Client: The target is the enterocin A immunity protein from Enterococcus: MGNAAEEKVLLLLQGIEENLAKEATATKVYSILKSAIIELSAPKIHGLQFKALLHDLLQKINIEIGLNGLKLDDDSQNKWNELEALYFEGLGSWAKSTTLARVLGSQQ

The starting design is an 81-residue minibinder: SDDEDDEASERIERLLLRIKAILQEIDRLLYRIVFEPGAGPLEELVSALYDRVGRLWIELRDLARAQHDRVEAREAARRAR

Where do they meet?

Consultant: The binder's second helix lies across a mostly helical target surface, running from Leu48 and Leu104, past Lys51, His55, Glu84 and Phe88, to the loop at Asn68 to Lys71. All structures and binding effects here are predictions, not measurements.

Client: Binder Glu44 has no steady contact, while Arg61 hydrogen-bonds to target Asn62, touches Ile65 and forms a salt bridge with Glu84. Does E44F/R61L improve recognition?

Consultant: No, predicted recognition worsens greatly, and no reliable pose emerges. Leucine cannot make arginine's polar bonds, a plausible cause, though E44F may contribute.

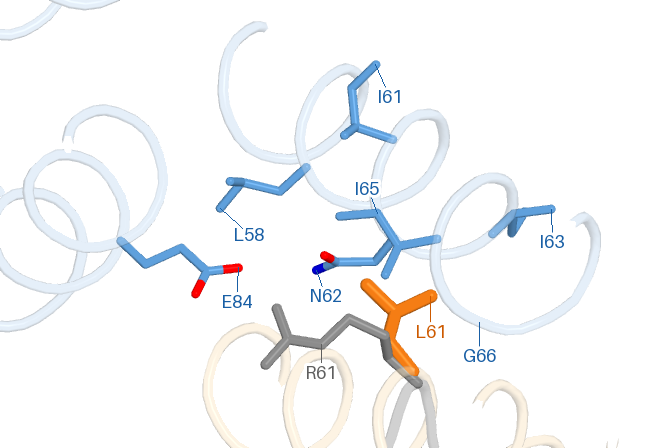
R61L overlaid on the earlier pose near target Asn62, Ile65 and Glu84, with the old side chain gray, the new orange and target residues blue. Only one of the repeated predictions is pictured each time, with dashes for its possible hydrogen bonds; the description keeps to bonds found in a majority of the models.

Client: Besides the free Glu44, binder Ser47 hydrogen-bonds to target Lys51, and Arg52 rests on Leu104. Would E44P/S47D/R52E leave binding unaffected?

Consultant: No, predicted binding drops. Asp47 gains a salt bridge to target Lys51 and touches Leu91 and Ala95, which Pro44 grazes. But Glu52 loses Leu104, and binder Tyr50 loses Leu48. Those losses, or proline straining the helix, may outweigh the gains.

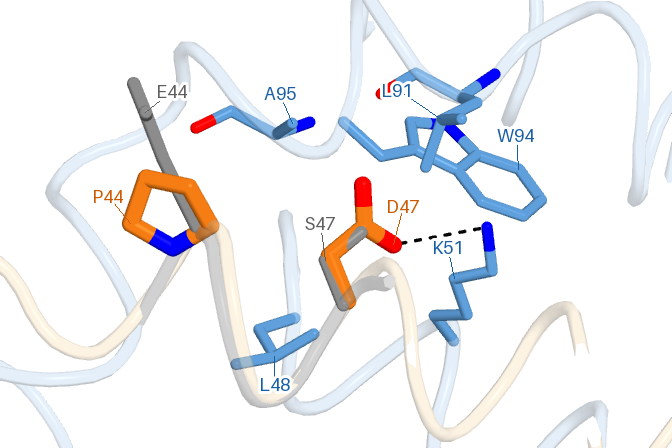
S47D and E44P near target Lys51, Leu91 and Ala95, with the old binder overlaid on the new pose.

Client: Binder Glu43 lies against target Leu48, and Arg61 pairs with Glu84. Should the E43D/R61E mutant bind worse than the parent sequence?

Consultant: Yes, far worse in the prediction, with no trustworthy pose. Glu61 would probably repel target Glu84. Both mutants lacking Arg61 lose their pose, though neither isolates it.

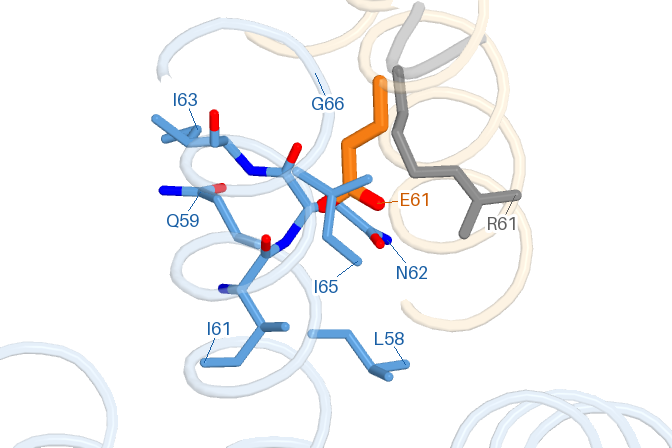
R61E overlaid on the earlier pose near target Asn62, Ile65 and Gly66.

Client: On the binder's first helix, Leu16 makes no lasting contact and Leu23 grazes target His55 and Gln59. Is the effect of L16K/L23M on affinity positive, negative or null?

Consultant: Positive, as modelled, so this becomes the parent sequence. Flexible Met23 settles against target His55, while Lys16 makes no contact. The closer packing may explain the gain, but the edits come only as a pair.

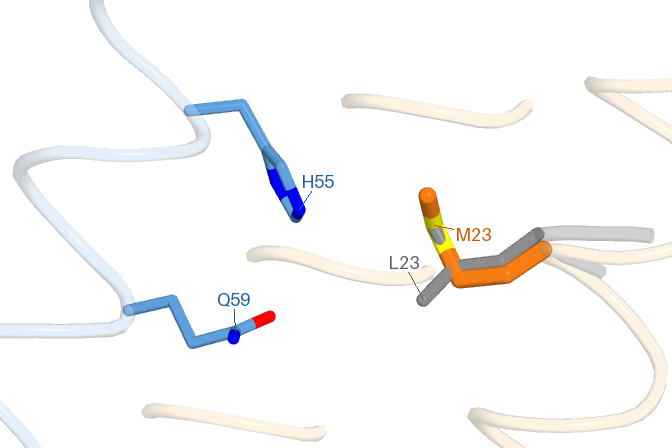
L23M beside target His55 and Gln59.

Client: Binder Leu30 brushes target Leu48, Glu44 now brushes Lys96 and Leu100, and Val53 packs against His55. Does L30V/E44Q/V53L improve recognition?

Consultant: No, computed recognition worsens. Gln44 hydrogen-bonds to target Ser97 and binder Tyr50 gains Lys51, but Val30 loses contact. Leu53 still meets target His55, where its extra bulk may fit poorly.

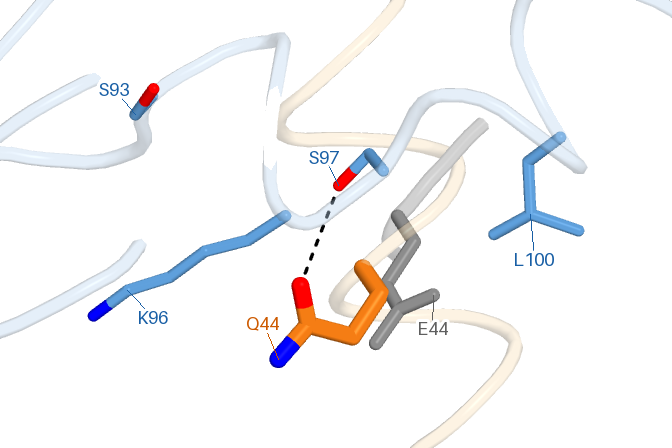
E44Q near target Lys96, Ser97 and Leu100.

Client: Binder Asp51 forms a salt bridge with target Lys51 and touches Phe88. Would D51S leave binding unchanged?

Consultant: No, binding is expected to fall. Ser51 hydrogen-bonds to target Lys51, which also gains contacts with binder Ser47 and Tyr50. These apparently cannot replace the charge pair and the Phe88 contact.

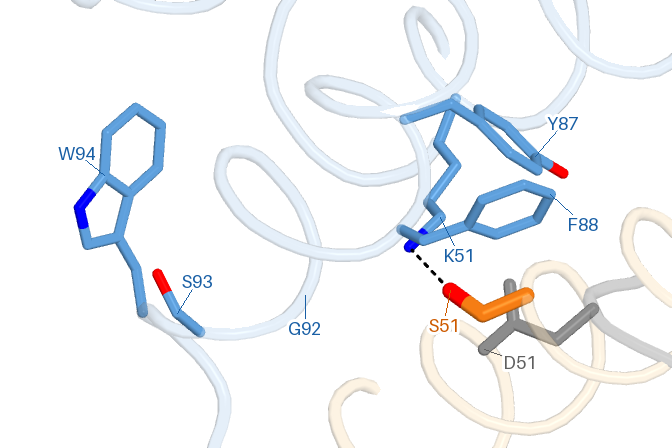
D51S near target Lys51, Tyr87 and Phe88.

Client: Binder Arg55 lies on target Phe88. Should R55L bind worse than the parent sequence?

Consultant: Yes, it is predicted to be worse. Leu55 still touches target Phe88, while binder Arg65 loses a contact with Lys71. The aromatic ring may prefer arginine's flat, charged end to a purely hydrophobic partner.

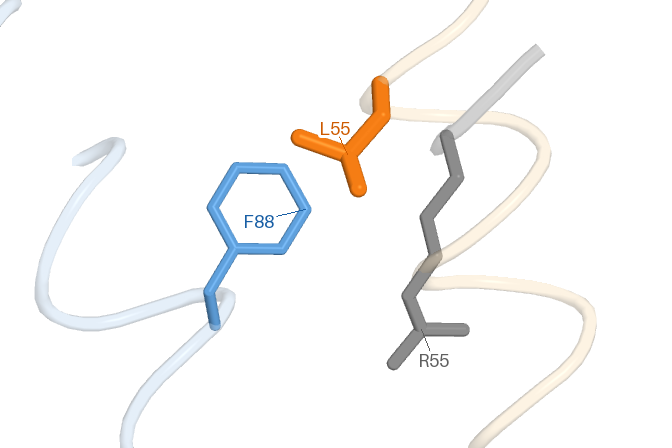
R55L beside target Phe88.

Client: Binder Ala66 has no steady target contact. Is the effect of A66P positive, negative or null?

Consultant: Positive in the prediction, and the edit is carried forward. Pro66 makes no contact itself, but binder Arg61 gains target Gly66 and His68 gains Asn68, while Arg65 loses Lys71. Proline may reshape this end of the helix to suit the target loop.

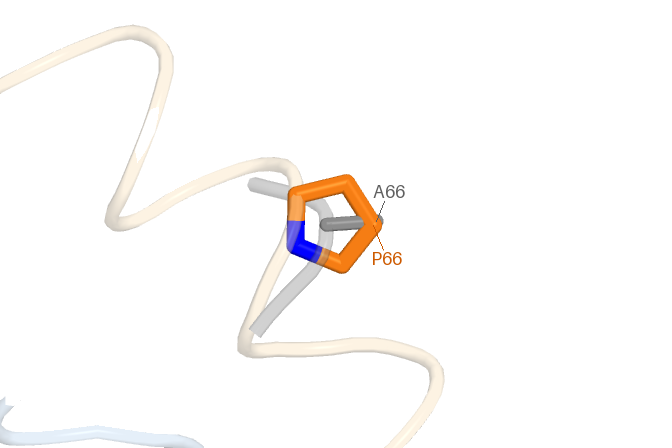
A66P, with no target residue near enough to draw.

Client: Binder Val46 touches target Leu48. Tyr50 contacts Leu48, Ala52 and His55 and makes a backbone hydrogen bond with Tyr87, and Ile58 rests on Glu84 and Phe88. Does V46L/Y50F/I58R improve recognition?

Consultant: No, modelled recognition is much worse, with no dependable pose. Removing tyrosine's hydroxyl or crowding either packing site could be responsible.

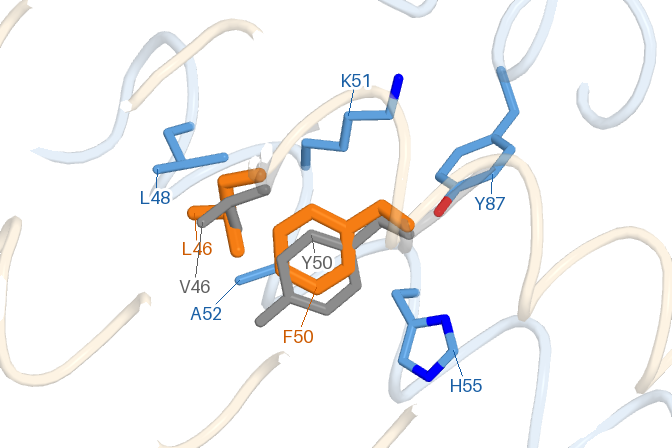
Y50F and V46L overlaid on the earlier pose near target Leu48, His55 and Tyr87.

Client: Binder Val53 meets target His55, Ala64 meets Gly66 and Leu67, and His68 lies along Leu67, Asn68 and Gly69. Would V53S/A64G/H68Y leave binding unaffected?

Consultant: No, predicted binding rises, making this the parent sequence. Ser53 adds a hydrogen bond to target His55, Tyr68 keeps the loop contacts, and Gly64 only skims its neighbours. The pose shifts: binder Leu60 gains target Leu67 and Tyr50 gains Lys51, while Trp57 loses its hydrogen bond to Gln59. A small polar residue may suit His55, consistent with the Leu53 mutant, but no edit earns sole credit.

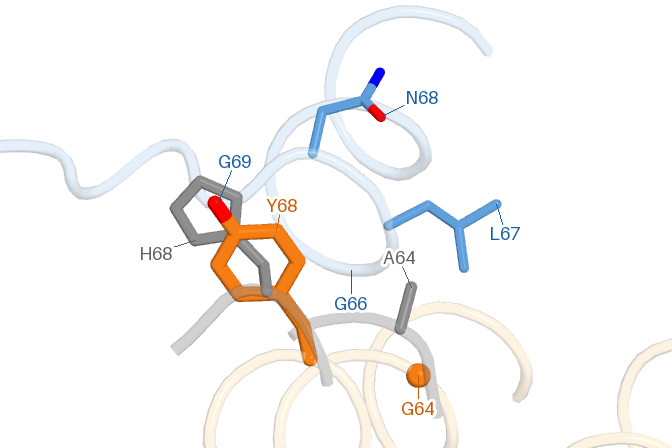
H68Y and A64G beside target Gly66, Leu67, Asn68 and Gly69.

Client: Binder Val34 has no lasting contact. Should V34R bind worse than the parent sequence?

Consultant: No, about the same in the prediction, so the parent stays. The pose moves, but Arg34 finds no partner for its charge.

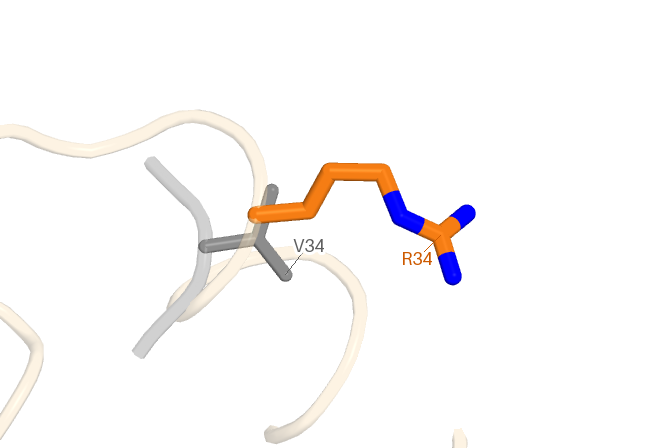
V34R, with no target residue in drawing range.

Client: Binder Leu49 packs against target Leu104. Is the effect of L49V positive, negative or null?

Consultant: Strongly negative, as computed. Val49 loses target Leu104, the pose shifts, and binder Tyr50 loses Lys51. Valine is probably too short to maintain this hydrophobic anchor.

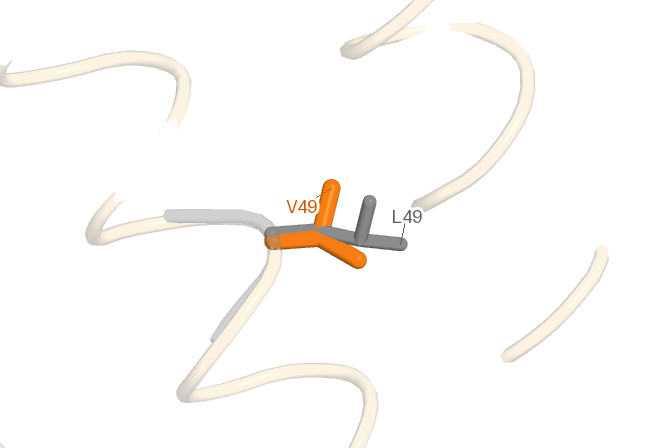
L49V, with the old binder overlaid on the new pose and no target residue close enough to draw.

Client: Neither binder Arg18 nor Lys20 steadily touches the target. Does R18E/K20R improve recognition?

Consultant: No, predicted recognition is essentially unaffected, and the edits are left behind. The pose shifts, but both residues stay out of contact, probably why even a charge reversal matters little.

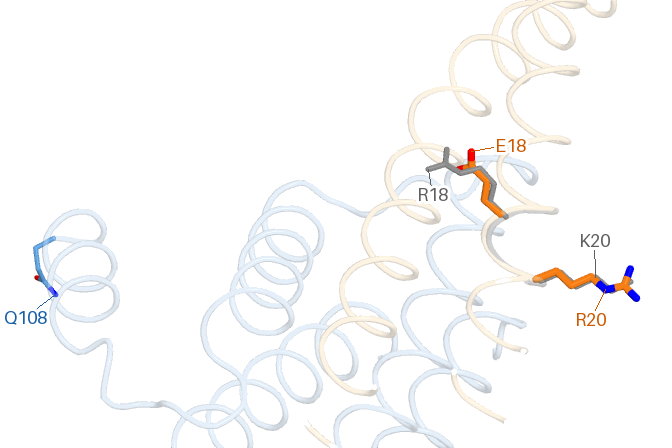
R18E and K20R, with target Gln108.

Client: Binder Arg18 and Gln67 lie outside the interface, while Val46 touches target Leu48. Would R18E/V46A/Q67L leave binding unaffected?

Consultant: Yes, essentially unaffected in the model, so the parent stands. Despite a shifted pose, Ala46 still reaches target Leu48, and the other two make no contact. A small side chain seems sufficient at 46.

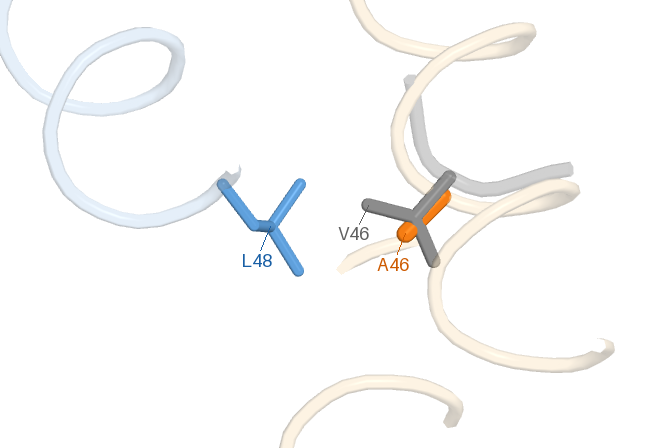
V46A beside target Leu48.

Client: Binder Ser9 has no steady partner on the target. Should S9R bind worse than the parent sequence?

Consultant: No, it is expected to bind about as well, and is not adopted. The pose changes, yet even the long Arg9 makes no lasting contact.

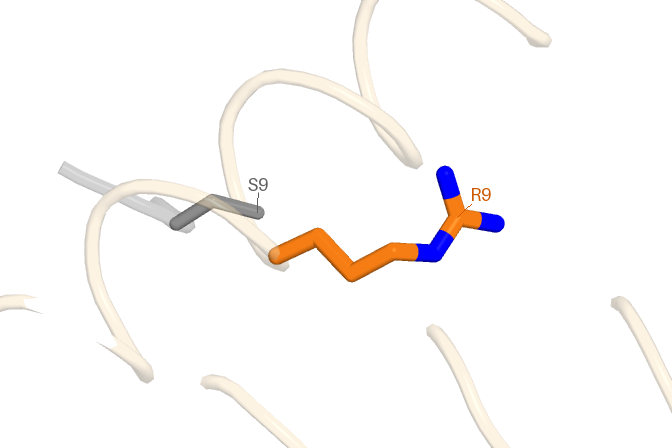
S9R, with no target residue near enough to show.

Client: Binder Glu7 also lacks a steady contact. Is the effect of E7A positive, negative or null?

Consultant: Null, as predicted, leaving the parent in place. The pose shifts and Ala7 remains unengaged, so the target seems indifferent to this charge.

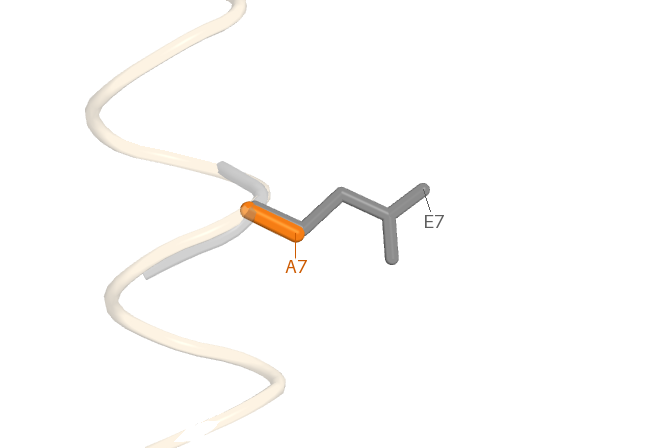
E7A, with the old binder overlaid on the new pose and no target residue in range.

Client: Binder Ala21 makes no contact, and Val46 touches target Leu48. Arg65 hydrogen-bonds to the backbone of target Ile65 and Leu70, shares a backbone bond with Gly66, and touches Gly69. Does A21L/V46F/R65E improve recognition?

Consultant: No, predicted recognition deteriorates sharply, and no credible pose remains. Glutamate cannot donate arginine's side-chain hydrogen bonds to backbone carbonyls. Phe46 may also crowd target Leu48, though no edit is isolated.

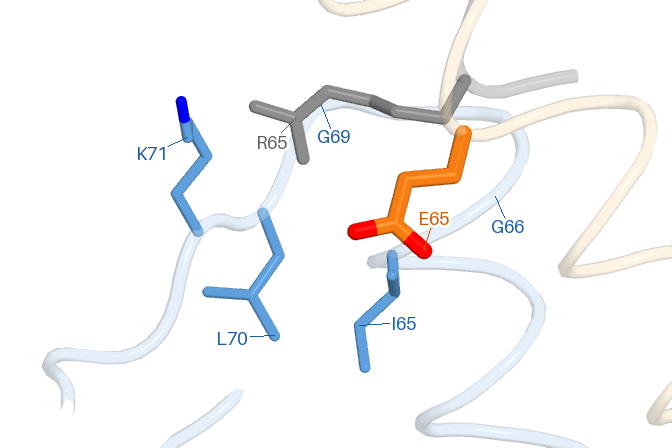
R65E near target Ile65, Gly66, Gly69, Leu70 and Lys71.

Client: Which design is best overall?

Consultant: The one carrying L16K/L23M/V53S/A64G/A66P/H68Y, predicted to bind far better than the start, with a confidently modelled interface: SDDEDDEASERIERLKLRIKAIMQEIDRLLYRIVFEPGAGPLEELVSALYDRSGRLWIELRDLGRPQYDRVEAREAARRAR

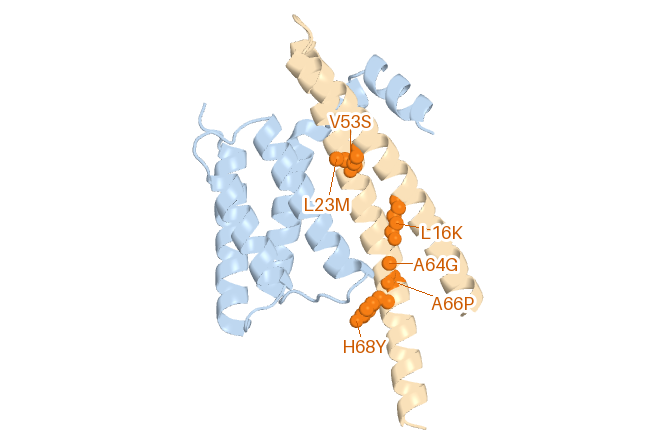
The whole final complex, with the target pale blue, the binder pale orange and side chains differing from the start as orange spheres.

Client: What does this target want from a binder?

Consultant: The predictions favor a helix with hydrophobic anchors and well-placed charges. Single edits support binder Leu49 reaching target Leu104, acidic Asp51 pairing with Lys51, Arg55 lying on Phe88, and proline at 66.

Combined edits suggest keeping binder Arg61 for target Asn62 and Glu84, Arg65 for the backbone around the loop, Tyr50 for the Leu48 to His55 patch, and Ile58 for Phe88. They also favor Met23 and a small polar Ser53 at target His55, with Gly64 and Tyr68 by the loop.

The predictions argue against shortening binder Leu49, removing the charge at 51 or 55 and, less certainly, replacing Arg61 or Arg65 or enlarging Val46. The charge changes at binder positions 7, 9, 18 and 34, away from the interface, offer no computed gain.